# A minibinder for the KH-like domain of GTPase Der

The target is the KH-like domain of GTPase Der from Leptospira interrogans serogroup Icterohaemorrhagiae serovar Lai.

Target sequence: RKVSTSELNKNLKNWMGLAGRSFSAHQPPKMLYCTQVSTSPFHLILFVNHVEYFKSNLVSFLKKKLTETYDLQGIPIRLEFRSDR

Starting binder: PENVLDLELSEEEEEELDRIMEALDREVDRARAELSRALGGLTARQLEAFIDAASRVFYRVINRYKEEVFRRR

All structures and binding effects here are computed rather than measured, and they may be mistaken.

## The helices and the target's strands

Round 1. Does changing the binder by D25A/F58I/Y59E compromise recognition of the target?

Prediction: Yes, severely. In the starting design, our first baseline, Asp25 on helix 1 hydrogen-bonds to target Tyr33 and Thr35, while Phe58 and Tyr59 on helix 2 cover target Phe47. Without that carboxylate and both rings, the binder has no reliable placement. Any of the changes could be responsible.

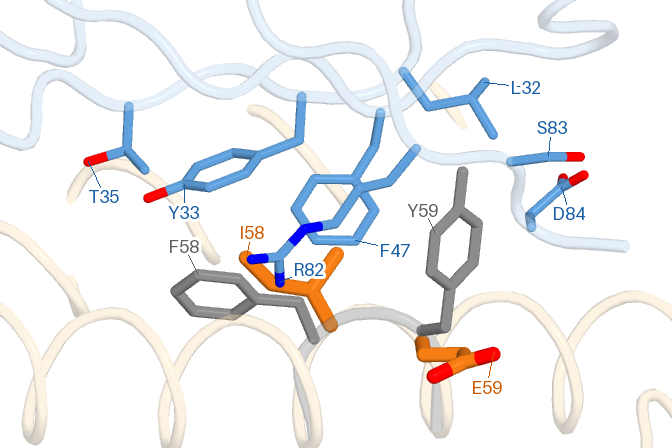
Y59E and F58I, with old side chains in gray, new ones in orange, and target residues including Thr35, Phe47 and Asp84 in blue. Each close-up shows one of several predicted models, with close polar atoms joined by dashes; the description keeps to bonds found in a majority of the models.

Round 2. Gain, loss or no change from E8H/D18H/E22D?

Prediction: Essentially no change, so the baseline stays. Position 18 trades a salt bridge with target Lys13 for packing against Asn9 and Tyr33. Position 22 leaves target Ser6 to hydrogen-bond with Tyr33, and His8 finds no lasting partner. These exchanges may cancel out.

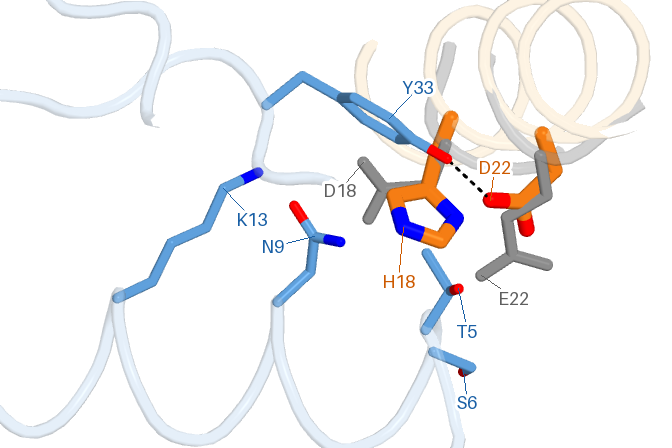
D18H and E22D with target Ser6, Asn9, Lys13 and Tyr33.

Round 3. True or false: the D25E variant binds less tightly than the baseline?

Prediction: True. Glutamate keeps the charge but adds a methylene, and the binding geometry becomes uncertain. The hydrogen bonds to target Tyr33 and Thr35 probably suit aspartate's shorter reach.

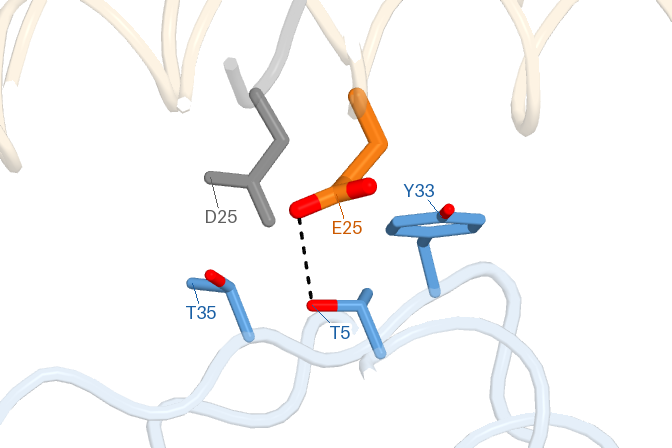
D25E with target Thr5, Tyr33 and Thr35.

Round 4. Imagine a binder that differs from the baseline only by L7E/E22K/D25L. How does its affinity compare?

Prediction: Lower. In the baseline, Leu7 grazes target Lys30 and Glu22 rests on target Ser6; the variant's contacts are unresolved. Leucine cannot make Asp25's hydrogen bonds, a plausible cause that this round does not isolate.

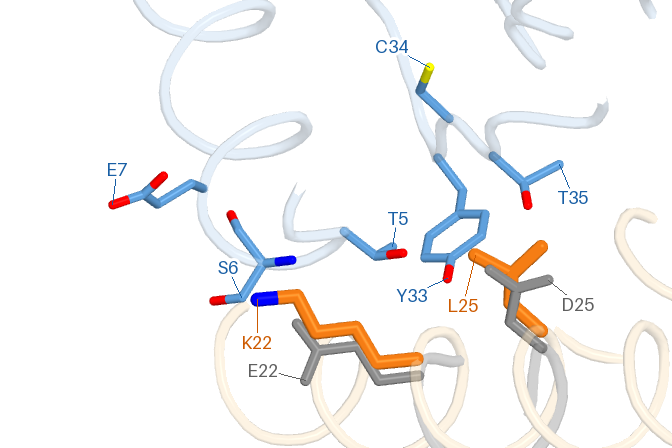
E22K and D25L, overlaid on the baseline's pose, with target Ser6, Tyr33 and Thr35.

Round 5. Does E8Y/S55L/K66F hurt or help binding?

Prediction: It hurts greatly, leaving no convincing complex. Removing Lys66 from beside target Lys30 should ease repulsion, but leucine may crowd the spot where little Ser55 meets target Phe47. Neither effect can be separated from replacing Glu8, which only skims the target.

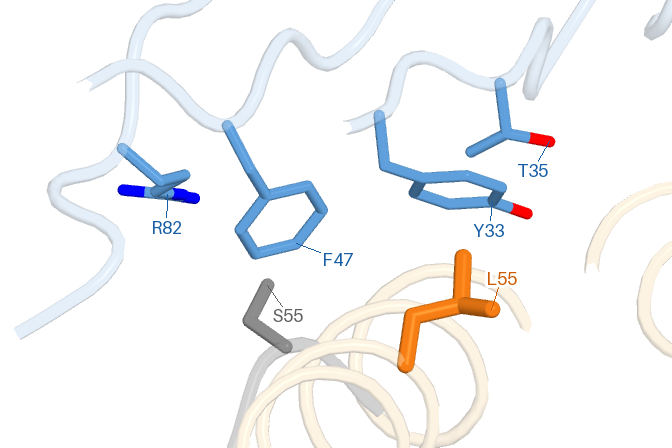
S55L with target Tyr33, Thr35, Phe47 and Arg82.

Round 6. Is recognition compromised by E8F/E14D/F58I?

Prediction: Yes, badly, and the binder's position is again unclear. Shortening Glu14 may strain its salt bridge to target Lys13, while branched isoleucine may cover target Thr35 and Phe47 less well than Phe58's flat ring.

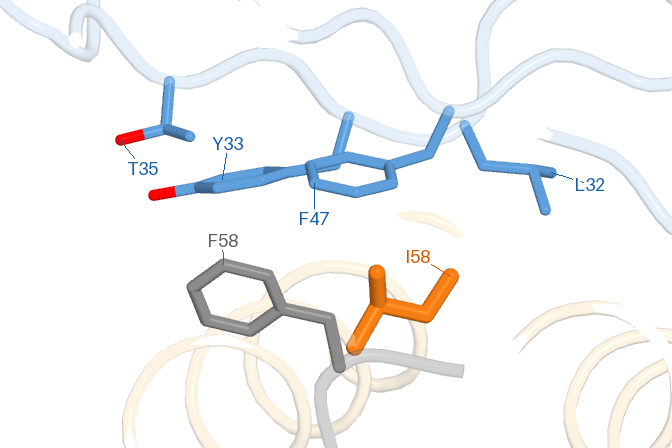
F58I with target Leu32, Tyr33, Thr35 and Phe47.

## Around target Phe47 and Tyr33

Round 7. Does Y59M bring a gain, a loss or no change?

Prediction: A large gain, and this variant becomes the baseline. Tyr59 lies against target Phe47, Arg82, Ser83 and Asp84 and hydrogen-bonds to the backbone of Val48 and Arg82. Methionine gives up those bonds but still meets Phe47, Ser83 and Asp84, so a flexible, nonpolar chain may simply fit better than a rigid ring. Elsewhere, binder Glu14 gains a salt bridge to target Lys30.

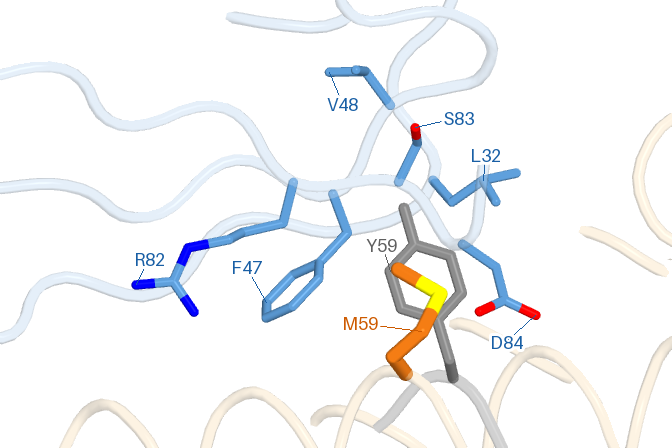
Y59M with target Phe47, Val48, Arg82, Ser83 and Asp84.

Round 8. True or false: adding S55F to this baseline weakens binding?

Prediction: True, by a wide margin. Serine touches target Phe47, and phenylalanine also reaches Arg82 and Ser83. However, the binder shifts, separating its Leu5, Glu14 and Met59 from target Asp84, Lys30 and Ser83, respectively. The ring seems to act as a wedge.

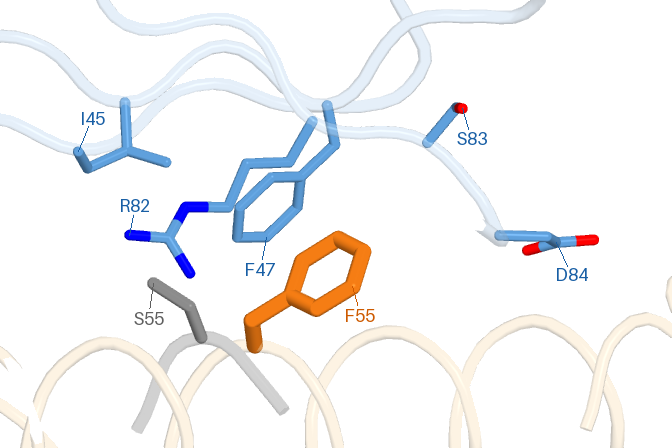
S55F with target Phe47, Arg82 and Ser83.

Round 9. Suppose D25N is the only difference from the baseline. What happens to affinity?

Prediction: It falls. Asparagine keeps the hydrogen bond to target Thr35 but loses both bonding and packing with Tyr33. Since the size hardly differs, the carboxylate itself probably matters, as a stronger acceptor for the tyrosine hydroxyl.

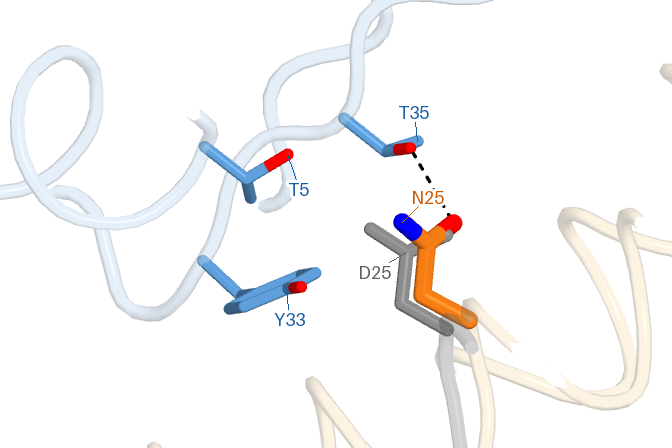
D25N with target Thr5, Tyr33 and Thr35.

Round 10. Is binding helped or hurt by D6Y/D25H/S55F?

Prediction: Hurt, heavily, with no dependable bound arrangement. Asp6 only brushes target His50 in the baseline. Likelier causes are the loss of Asp25's carboxylate and the bulk of Phe55, already costly alone.

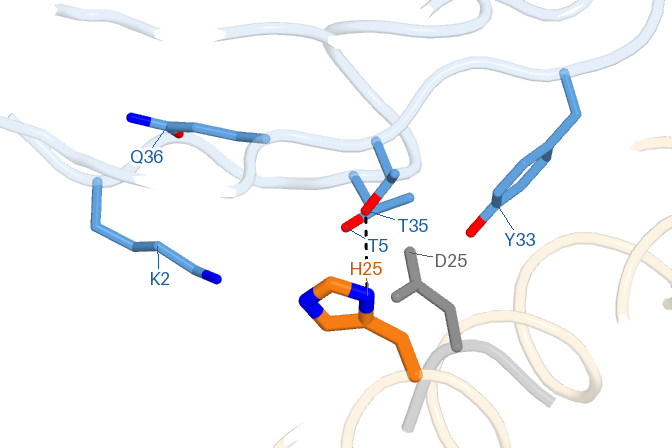
D25H with target Thr5, Tyr33, Thr35 and Gln36.

Round 11. Does D52E/S55D/M59K compromise recognition?

Prediction: Yes, severely. Glu52 keeps the salt bridge to target Arg82 and Asp55 adds another, but Glu52 also approaches the target's negatively charged Glu80. Lys59 lies against target Asp84 and Arg85, abandoning Phe47. The binder shifts, and Asp25 loses its hydrogen bond to target Tyr33. The added charge pair apparently cannot repay these costs.

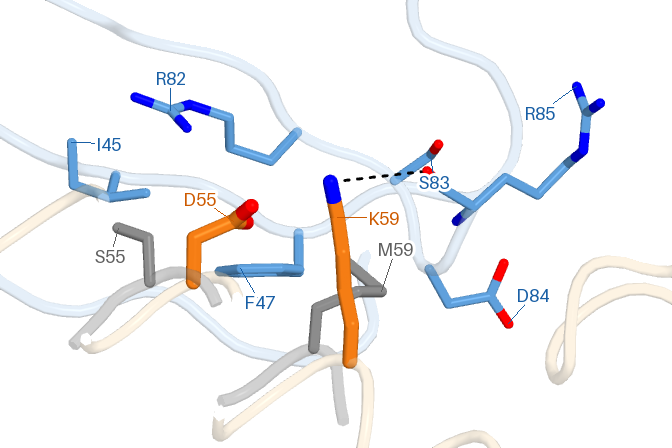
M59K and S55D with target Phe47, Arg82, Asp84 and Arg85.

Round 12. Gain, loss or no change from M59S?

Prediction: Loss. Serine hydrogen-bonds to the backbone of target Ser83 but forfeits methionine's packing against Phe47, Ser83 and Asp84. As with tyrosine, a backbone bond here seems worth less than a good nonpolar fit.

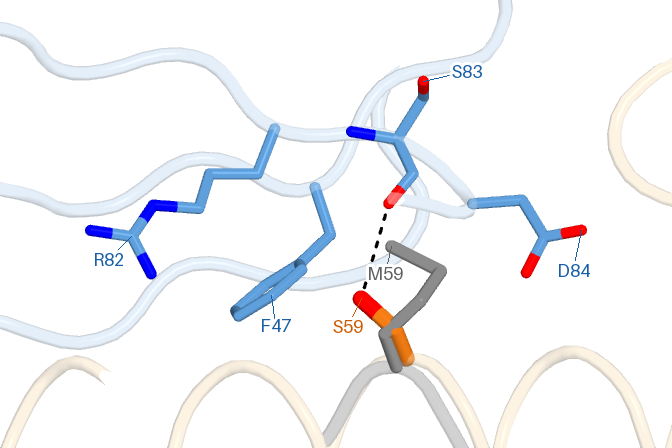
M59S with target Phe47, Ser83 and Asp84.

## The binder's N-terminal loop and the interface flanks

Round 13. True or false: L5D/D25H/S55I loosens the binder's hold?

Prediction: True, and greatly. No trustworthy complex emerges, and each change is suspect. Asp5 puts an acid where leucine touches target Asp84, His25 replaces the partner of target Tyr33 and Thr35, and Ile55 adds bulk beside target Phe47.

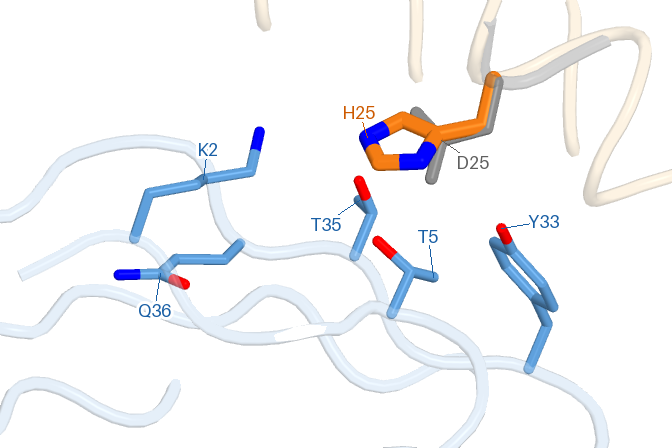
D25H, overlaid on the baseline's pose, with target Thr5, Tyr33 and Thr35.

Round 14. Picture the baseline with only P1M/F50Y/K66Y added. How does its affinity compare?

Prediction: Much lower, and the binder cannot be placed with confidence. In the baseline, Pro1 and Phe50 make no sustained contact with the target, and Lys66 only grazes target Leu32. The contacts do not explain this loss.

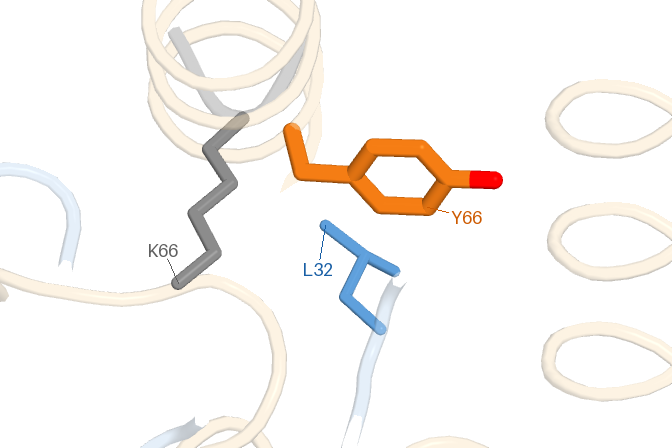
K66Y with target Leu32.

Round 15. Does D18M hurt or help binding?

Prediction: It helps, and Met18 joins Met59 in the baseline. The salt bridge to target Lys13 gives way to packing against Asn9 and Tyr33, and binder Asp6 gains a salt bridge to target Arg85. His18 reaches the same patch in round 2 without a net gain, so either methionine's greasier chain suits it better or that round's other changes mask a benefit.

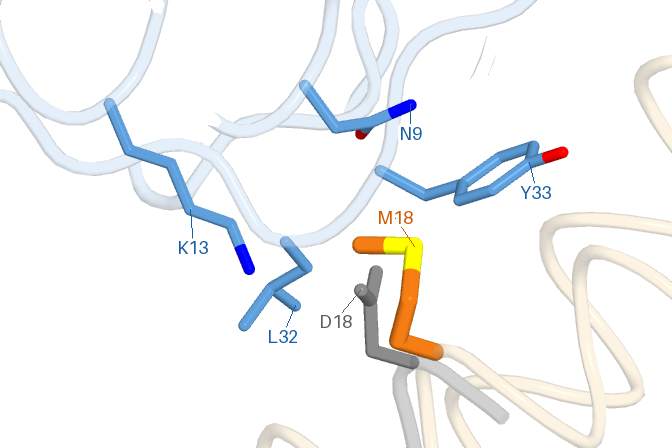
D18M with target Asn9, Lys13 and Tyr33.

Round 16. Does L17F/N63R/K66Y compromise recognition?

Prediction: No, recognition improves, and all three changes enter the baseline. Where Leu17 and Lys66 scarcely reach target Leu32, Phe17 and Tyr66 both settle against it, with Phe17 also meeting target Tyr33. Arg63 keeps asparagine's contact with target Asp84 and adds a salt bridge. The binder's loop gains contacts with target Lys30, Leu32 and His50, although the bridges from Asp6 to target Arg85 and Glu14 to target Lys30 disappear. No single change can claim the credit, but K66Y, part of round 14's loss, is tolerated in this company.

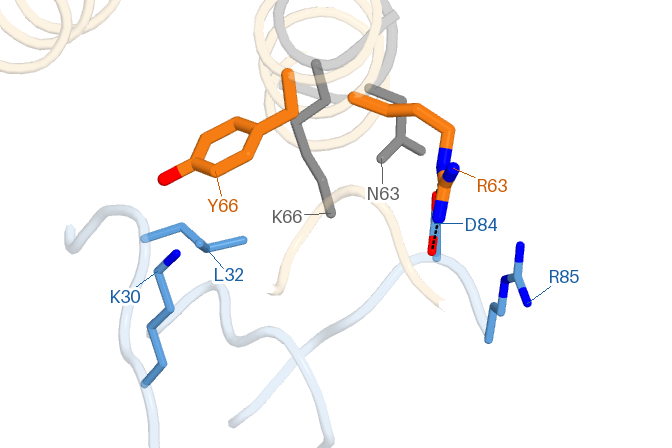
N63R and K66Y with target Lys30, Leu32 and Asp84.

Round 17. Is L5Y/I62V/R63Y a gain, a loss or neither?

Prediction: A large loss. Tyr5 still meets target Leu32 and Asn49 but lacks Leu5's backbone hydrogen bond to target Lys30. Val62 keeps target Leu32 but trades Phe47 for Tyr33, and Tyr63 surrenders the salt bridge to target Asp84. Binder Asp6 also loses its hydrogen bonds to target Asn49 and His50, suggesting damage to both the loop and helix 2 contacts.

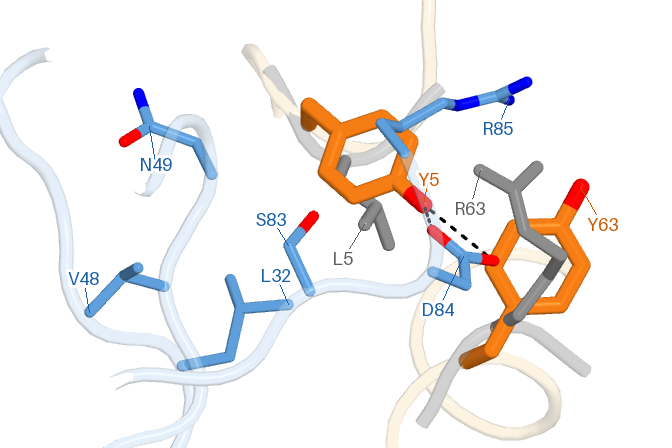
L5Y and R63Y with target Leu32, Asn49 and Asp84.

## The whole interface

The best design is that of round 16. It carries L17F/D18M/Y59M/N63R/K66Y and is predicted to bind far better than the starting binder.

Final sequence: PENVLDLELSEEEEEEFMRIMEALDREVDRARAELSRALGGLTARQLEAFIDAASRVFMRVIRRYYEEVFRRR

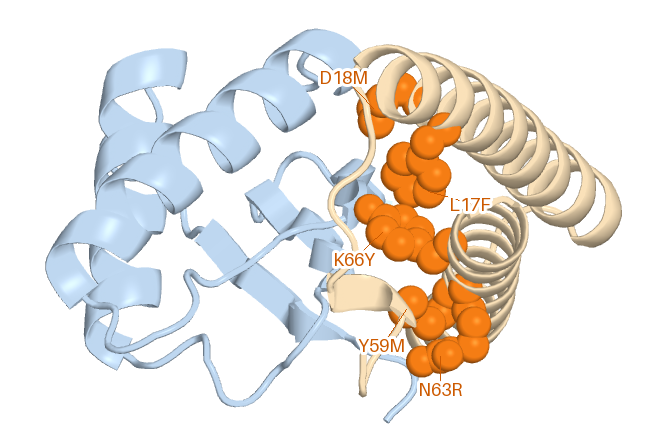
The final complex, with the target pale blue, the binder pale orange and side chains that differ from the start as orange spheres.

What does this target want? The predictions favor nonpolar cover for its strands: binder Phe17, Met18, Met21 and Phe58 around target Tyr33; binder Phe58, Met59 and Ile62 over target Phe47; and binder Phe17, Ile62 and Tyr66 against target Leu32. Single changes support methionine at 18 and especially 59, while the rest are supported only by modelled contacts or combined changes.

They also favor well-placed polar partners: a short carboxylate at binder position 25 for target Tyr33 and Thr35, Asp52 for target Arg82, Arg63 for target Asp84, and an N-terminal loop that hydrogen-bonds to target Lys30, Asn49 and His50. They argue against lengthening or neutralizing binder Asp25, replacing its small Ser55 with something bulky, or giving up the packing at 59 for a polar side chain.